Designing a minibinder against the putative HNH nuclease YajD

The target is the putative HNH nuclease YajD: MPRIRQCRYHDCKKPAYVPKHYCSVHTKYEVEYEKKRQQVFNKKNPKKTKYYNQVIRKRNPIKTEQNRFYHTKEWRTMREVILKRDYYLCQYCKAMGLQNEGNVVDHILPVEKFPEHMRDGKNLVTCCRDCHYWKTRWEEQYYGTGLHHEATDNPALSDIKLIAKLTANLKKQTRENANKSGEKNFIF
The binder, a 68-residue minibinder, begins as: GLEKIRRLETILEAMLRKLKSLKEEYEELMSSPDATEEEIRKVERKIRQAQIIIKAVKERIRELYAML

Computed backbone of the complex, before any changes:
Amino acid sequence: MPRIRQCRYHDCKKPAYVPKHYCSVHTKYEVEYEKKRQQVFNKKNPKKTKYYNQVIRKRNPIKTEQNRFYHTKEWRTMREVILKRDYYLCQYCKAMGLQNEGNVVDHILPVEKFPEHMRDGKNLVTCCRDCHYWKTRWEEQYYGTGLHHEATDNPALSDIKLIAKLTANLKKQTRENANKSGEKNFIF
Amino acid sequence: GLEKIRRLETILEAMLRKLKSLKEEYEELMSSPDATEEEIRKVERKIRQAQIIIKAVKERIRELYAML
């Protein structure tokens, strides 16, 4: 019997055949899963982390500056100020009438598109991991940020409630499209 | 306040211009014998995405106006 494990896609009951982590229906998620595993491995292996920072990140100078900023006392101080300002509550959830803890400080306008707002405290909010994930997916569509996306000329959008509604709509659409094609939520 | 509404109205105007441009692109593709189904579907997705943004912005403007 070949070695099997449960498919990692949420609510999927199909087997994945080792070494894969997703079944044949969900194999398209394998690449993103392996990217995340590599990121965890790189954190635990300084030589590999140095390679990533010196080779891969230098391809985008804005991301290099952003990574450098996150390692400063300035960022750590700003992060703590924002978390306390927001009472450690996700501001996107709050805009939708929900109470949820947040542990990420998010740039409302993404630094990749608006590097001039990287240090602007008015461009920072506390958010939960779920909202951060879906907002990032929404930004990729709206601004064309991230890998494999075409840049857009869409205007800057900084209204928190509007962003929260658009992010929730994308999450809902993604779930509905997955159900029609037999796909489930993509969860890390 | 009124400043948030003005900023959202500017966004709305930009998105309406984009939607008009996308609809013109769609009509051009539909009249071209060389247009592929993938090209047409890509513009259709862009139109739907723009319509979603426009609807949400209009609703947000109404909400803010009602709070005045």
Every structure and outcome described here comes from a computer model, not an experiment, so the effects are likely but unverified.

What happens when L8, on the binder's first helix, becomes tyrosine and I53, on its second, becomes leucine (L8Y and I53L)? Predicted binding is far weaker, and the parent sequence stays as it is. L8 makes only slight contact with the target's D159 and L162, whereas Y8 lies against both and hydrogen-bonds to the backbone of D159. The binder's K4 also gains a salt bridge with D159. On the other side of the ledger, I53 touches the target's Y142 and L166, while L53 keeps only Y142, and the binder's I11 loses L157. Lost nonpolar contact may outweigh the new polar bonds, but the pair cannot show which replacement does the harm.

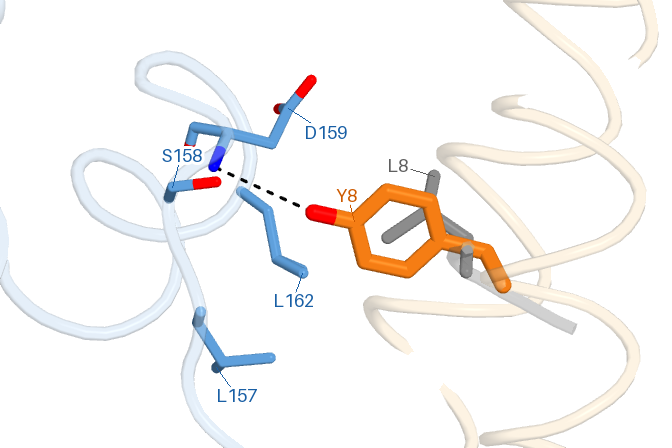
Close-up of L8Y, with the old side chain gray, the new one orange and the target's L157, S158, D159 and L162 blue. These views use one predicted model apiece and draw its polar contacts as dashes; the discussion ignores those that don't recur across predictions.

What if L8 becomes tryptophan while K18, further along the same helix, becomes arginine (L8W and K18R)? Predicted binding is again far weaker, and neither replacement is kept. In the parent sequence, K18 forms a salt bridge with the target's D153 and a hydrogen bond to N154. The model does not place W8 or R18 reliably, so there are no new contacts to interpret, and the two replacements cannot be separated here.

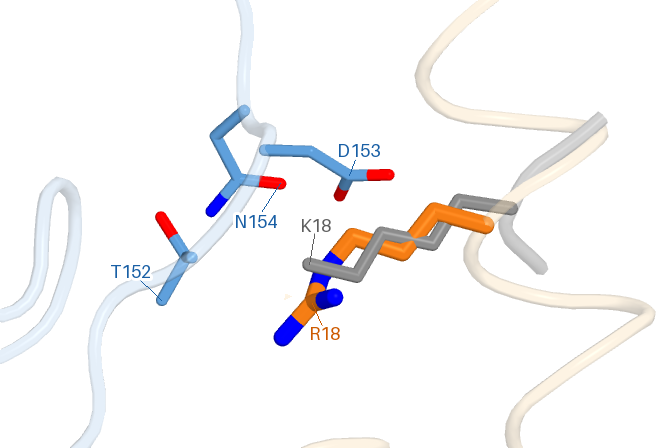
Close-up of K18R beside the target's T152, D153 and N154.

And K18R on its own? Predicted binding is weaker, though not by as much as when L8W comes with it, so K18 stays. R18 only grazes N154, and the salt bridge with D153 is gone. The binder's K46 picks up a salt bridge with the target's E150, and M15 moves against N154. Arginine carries the same charge as lysine, so the likelier problem is that its bulkier head group fits less well beside D153.

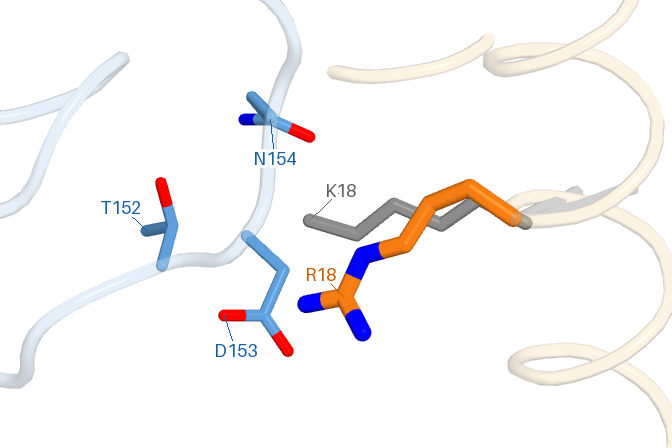
Close-up of K18R alone, with the target's T152, D153 and N154.

What do a smaller residue at 11 and a larger one at 56 do together (I11V and A56L)? Predicted binding is stronger, and both replacements enter the parent sequence. V11, on the first helix, still rests against the target's P155 and L157. On the second helix, A56 touches only L166, while L56 reaches both K165 and L166. The binder's Q49 gains a hydrogen bond to Q141, although I53 loses L166. The longer nonpolar side chain at 56 plausibly helps by covering more surface, but the two changes are not tested apart.

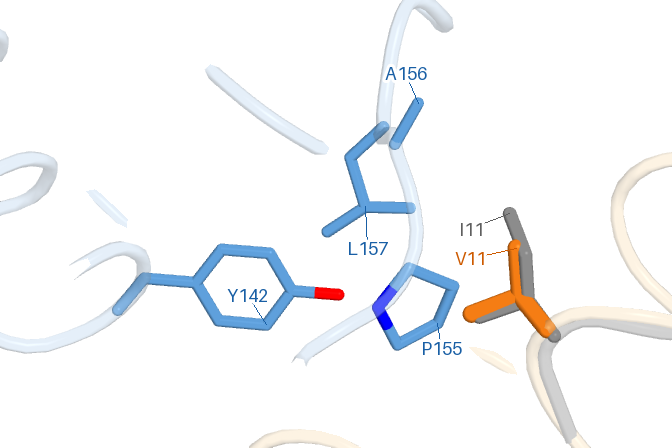
Close-up of I11V near the target's Y142, P155, A156 and L157.

Can the first helix exchange M15 for a polar glutamine (M15Q)? Predicted binding is about the same, so the parent sequence keeps M15. The methionine has only light contact with the target's Y142, N154 and P155. Q15 hydrogen-bonds to N154 instead, while the binder's K18 no longer rests against that residue and the whole pose shifts. One polar contact seems to be traded for some loose nonpolar ones.

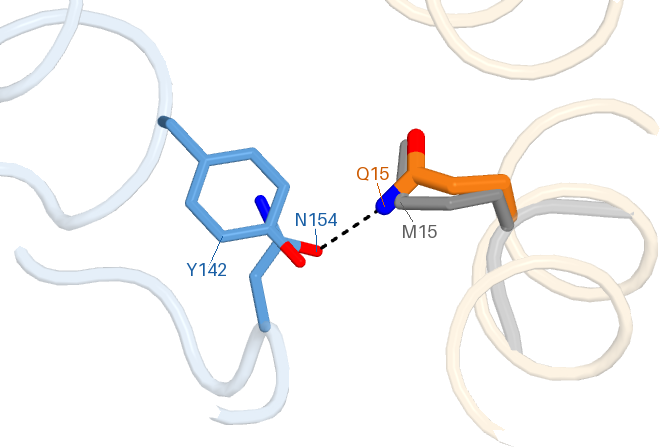
Close-up of M15Q near the target's Y142 and N154, with the old binder laid onto the new pose.

Does the result change if M15Q is joined by K18R? Predicted binding is unchanged here too, and neither replacement is carried forward. Q15 again bonds to N154. R18 has only loose contact with T152 and N154, without K18's salt bridge to D153. Elsewhere, the binder's T10 meets P155 and Q49 lies against Q141. K18R alone is unfavorable in the starting design, and the contacts do not settle why it costs nothing visible in this setting.

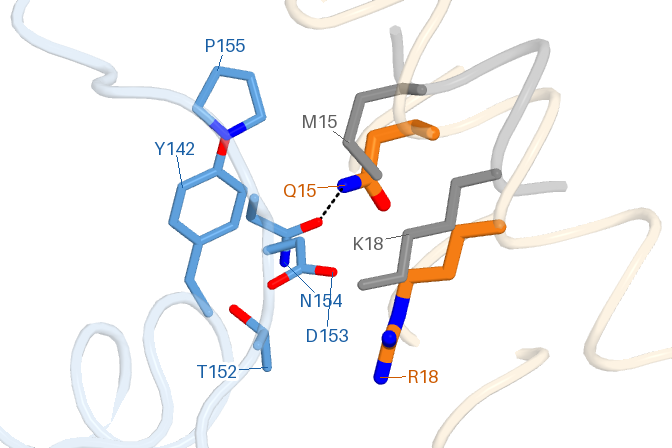
Close-up of K18R and M15Q among the target's Y142, T152, D153, N154 and P155.

What if two neighboring isoleucines on the second helix are both trimmed to valine (I52V and I53V)? Predicted binding is stronger, and both valines join the parent sequence. Their own contacts hardly change: position 52 stays in light contact with the target's L166 and N169, and position 53 stays against Y142. The one recorded gain is that the binder's M15 now rests against Y142. That is thin evidence for a cause, and the pair leaves open which valine matters.

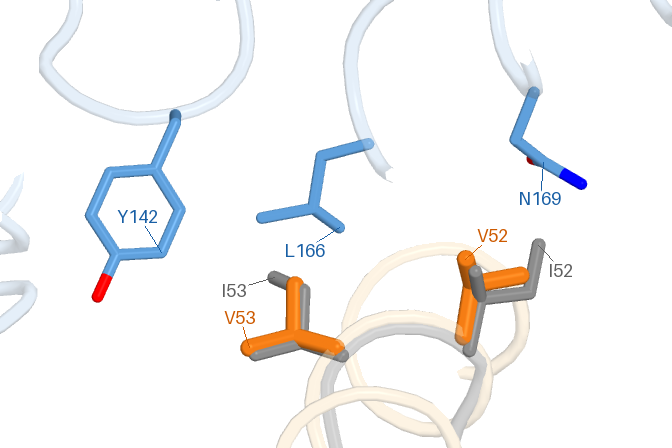
Close-up of I53V and I52V beside the target's Y142, L166 and N169.

What does an aromatic ring do at position 49, also on the second helix (Q49F)? Predicted binding is stronger, and F49 enters the parent sequence. Q49 offers a single hydrogen bond to the target's Q141. F49 gives that up and lies against W138, Q141 and Y142. The binder's V52, V53 and R60 also gain contact with N169, L166 and L162 in turn, while V11 loses L157 and M15 loses P155. A large aromatic side chain suits a patch that itself holds two aromatic residues, which is the likely reason for the gain.

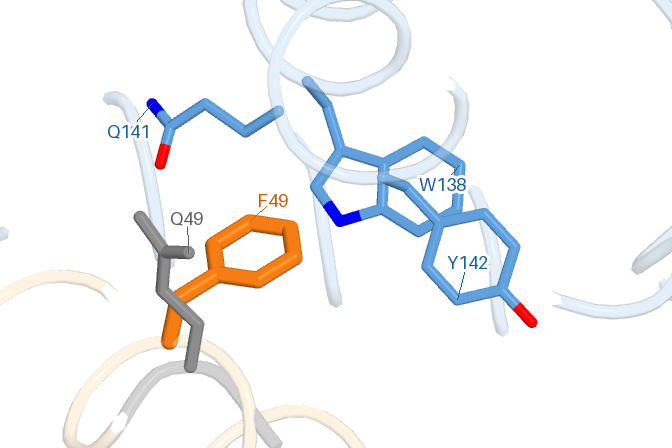
Close-up of Q49F facing the target's W138, Q141 and Y142.

Could L56 be replaced by the more flexible methionine (L56M)? Predicted binding is about the same, and L56 remains. M56 keeps the target's K165 and L166 and adds N169, but V52 loses N169 and V53 loses L166. Both side chains are nonpolar and similar in size, so a near-even exchange is unsurprising.

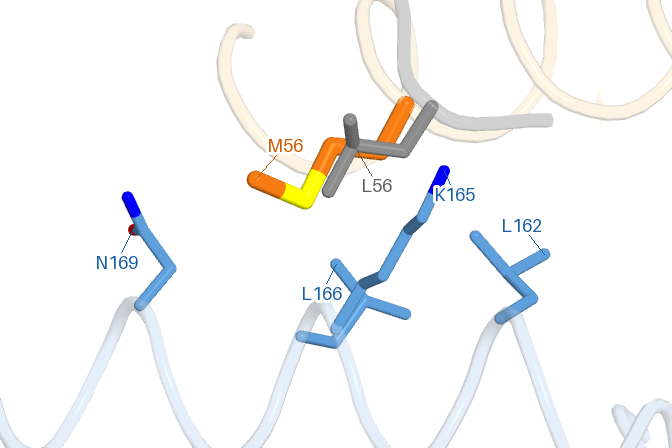
Close-up of L56M beside the target's L162, K165, L166 and N169.

Now that the parent sequence has changed, does M15Q behave differently? Predicted binding still does not move, and M15 stays. M15 now rests against Y142, and Q15 swaps that contact for a hydrogen bond to N154. The pose shifts and K18 loses its salt bridge with D153. As before, polar and nonpolar contacts appear to offset each other.

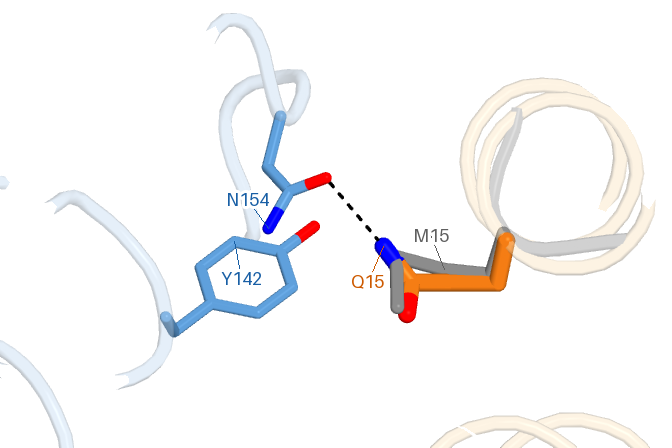
Close-up of M15Q with the target's Y142 and N154, the old binder laid onto the new pose.

What if two nonpolar residues on the first helix are reshaped at once (L8I and V11A)? Predicted binding holds level, and the parent sequence is kept. I8 sits against the target's D159, where L8 has only faint contact with D159 and L162. A11 is smaller than V11 but still meets P155. M15 gains N154 and P155, V52 loses N169, and the pose shifts. With both changes made together, a small gain at one could hide a small loss at the other.

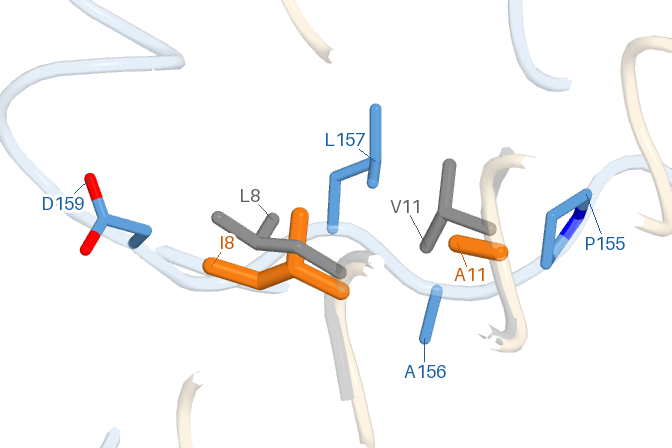
Close-up of V11A and L8I near the target's P155, A156, L157 and D159, with the old binder laid onto the new pose.

Can position 52 carry a charge (V52K)? Predicted binding is weaker, and V52 is retained. Both the valine and the lysine lie against the target's N169, and no other contact is recorded as changing. The contacts therefore do not explain the loss.

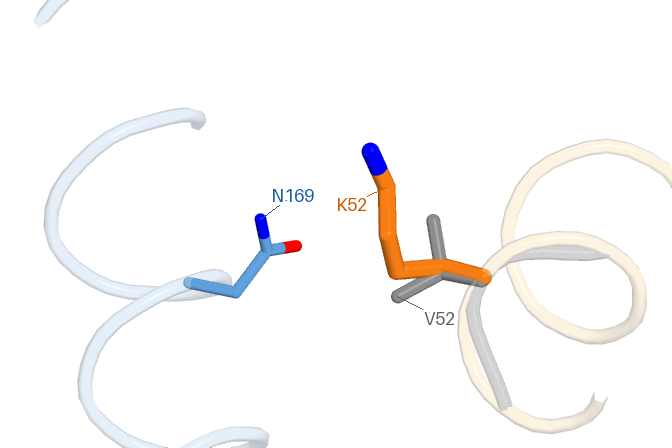
Close-up of V52K beside the target's N169, with the old binder laid onto the new pose.

What about two residues of the first helix that do not face the target (K20A and E27I)? Predicted binding is about the same, and neither replacement is adopted. K20 and E27 have no lasting contact with the target, and nor do A20 and I27. With no interface role to lose, little change is expected.

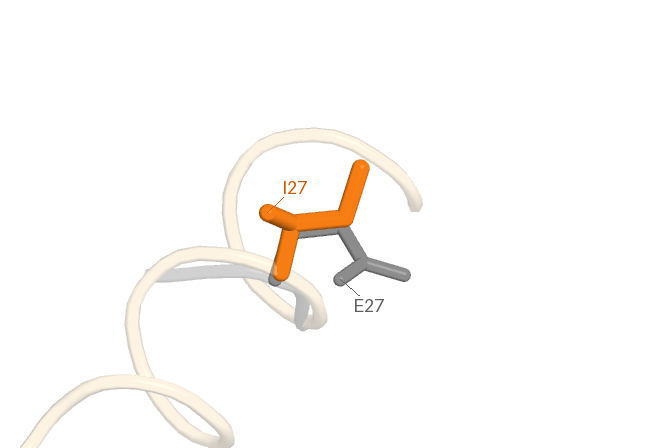
Close-up of E27I, where no target residue is close enough to be drawn.

What happens if V52 becomes leucine while E63, near the end of the second helix, becomes glutamine (V52L and E63Q)? Predicted binding is weaker, and both original residues stay. L52 still rests against N169. E63 forms salt bridges with the target's K161 and K165, while the uncharged Q63 has only a loose contact with K165. R60 also loses L162. The missing negative charge is a reasonable suspect, but V52L is not ruled out.

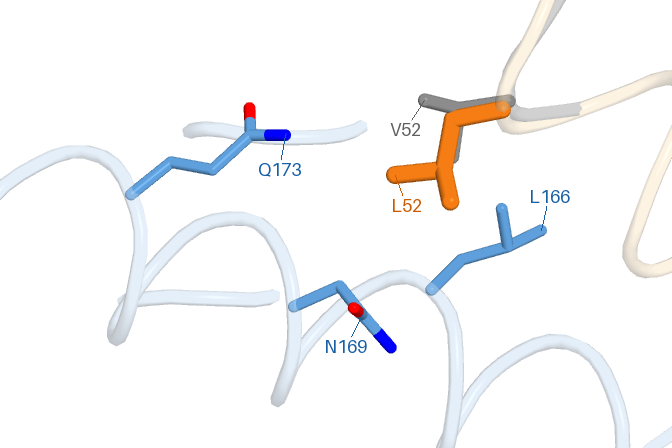
Close-up of V52L near the target's L166, N169 and Q173.

Is there room for a larger side chain at A14 on the first helix (A14L)? Predicted binding shows no real change, and A14 remains. Both residues lie against the target's P155. V11 gains L157 and M15 gains N154, while V52 loses N169. These small shifts may simply cancel out.

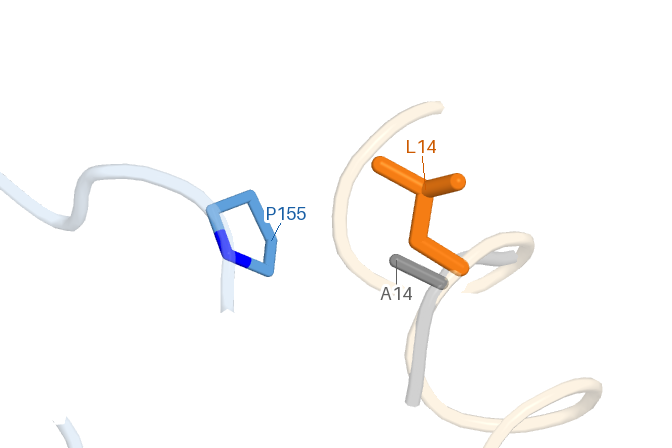
Close-up of A14L against the target's P155.

Last, what if M15 becomes the short, polar threonine (M15T)? Predicted binding is about the same, and the parent sequence stands. T15 loses M15's contact with Y142 and gains none. The pose shifts, K18 loses its hydrogen bond to N154, and V53 loses Y142 and L166. Those losses would suggest a penalty, so the contacts do not explain the even result.

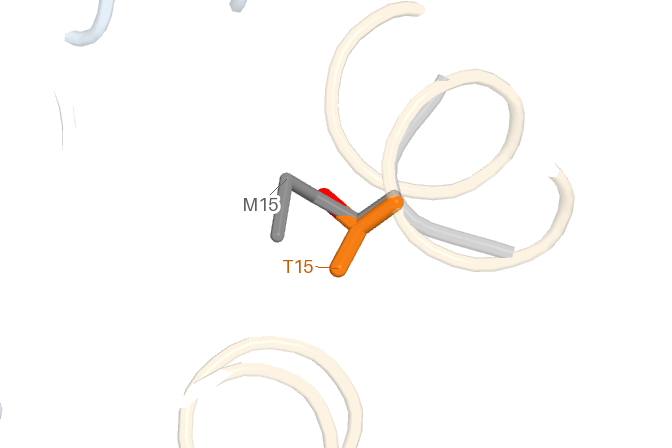
Close-up of M15T, with the old binder laid onto the new pose and no target residue close enough to be drawn.

Which sequence is the best overall? It is the parent sequence that has gathered I11V, A56L, I52V, I53V and Q49F, and its predicted binding is far stronger than the starting design's: GLEKIRRLETVLEAMLRKLKSLKEEYEELMSSPDATEEEIRKVERKIRFAQVVIKLVKERIRELYAML

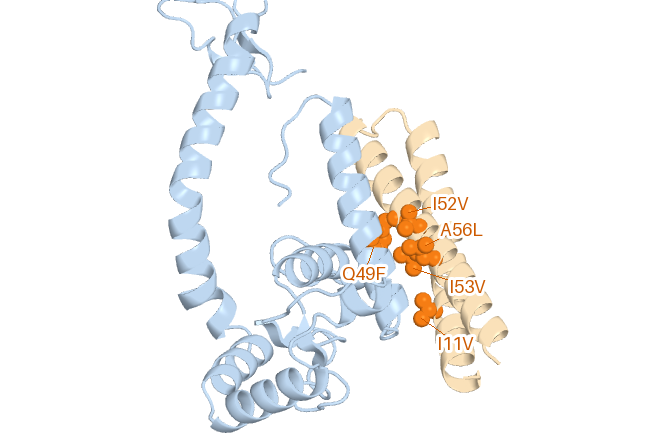
The whole final complex, with the target pale blue, the binder pale orange and the side chains that differ from the start shown as orange spheres.

What, then, does this target want from a binder? The predictions favor a second helix with a nonpolar face. Phenylalanine at 49 meets W138, Q141 and Y142, and is the clearest single gain. Leucine at 56 covers K165 and L166, with methionine an apparent equal. Valine suits 52 and 53, though the two were only improved together. Lysine at 52 is best avoided, and leucine there is doubtful.

Charge matters at the edges. E63 pairs with K161 and K165, and R60 with D159, so keeping both is sensible, although E63Q was tried only alongside V52L and R60 was never varied. On the first helix, K18 pairs with D153. Arginine there is unfavorable alone in the starting design but neutral beside Q15 later, so lysine is the safer choice.

The rest of the first helix is more forgiving. Position 11 needs only a modest nonpolar side chain against P155, position 14 accepts alanine or leucine, and position 15 tolerates methionine, glutamine or threonine. Large aromatic residues at 8 are a risk, since both accompany the heaviest predicted losses, though never alone.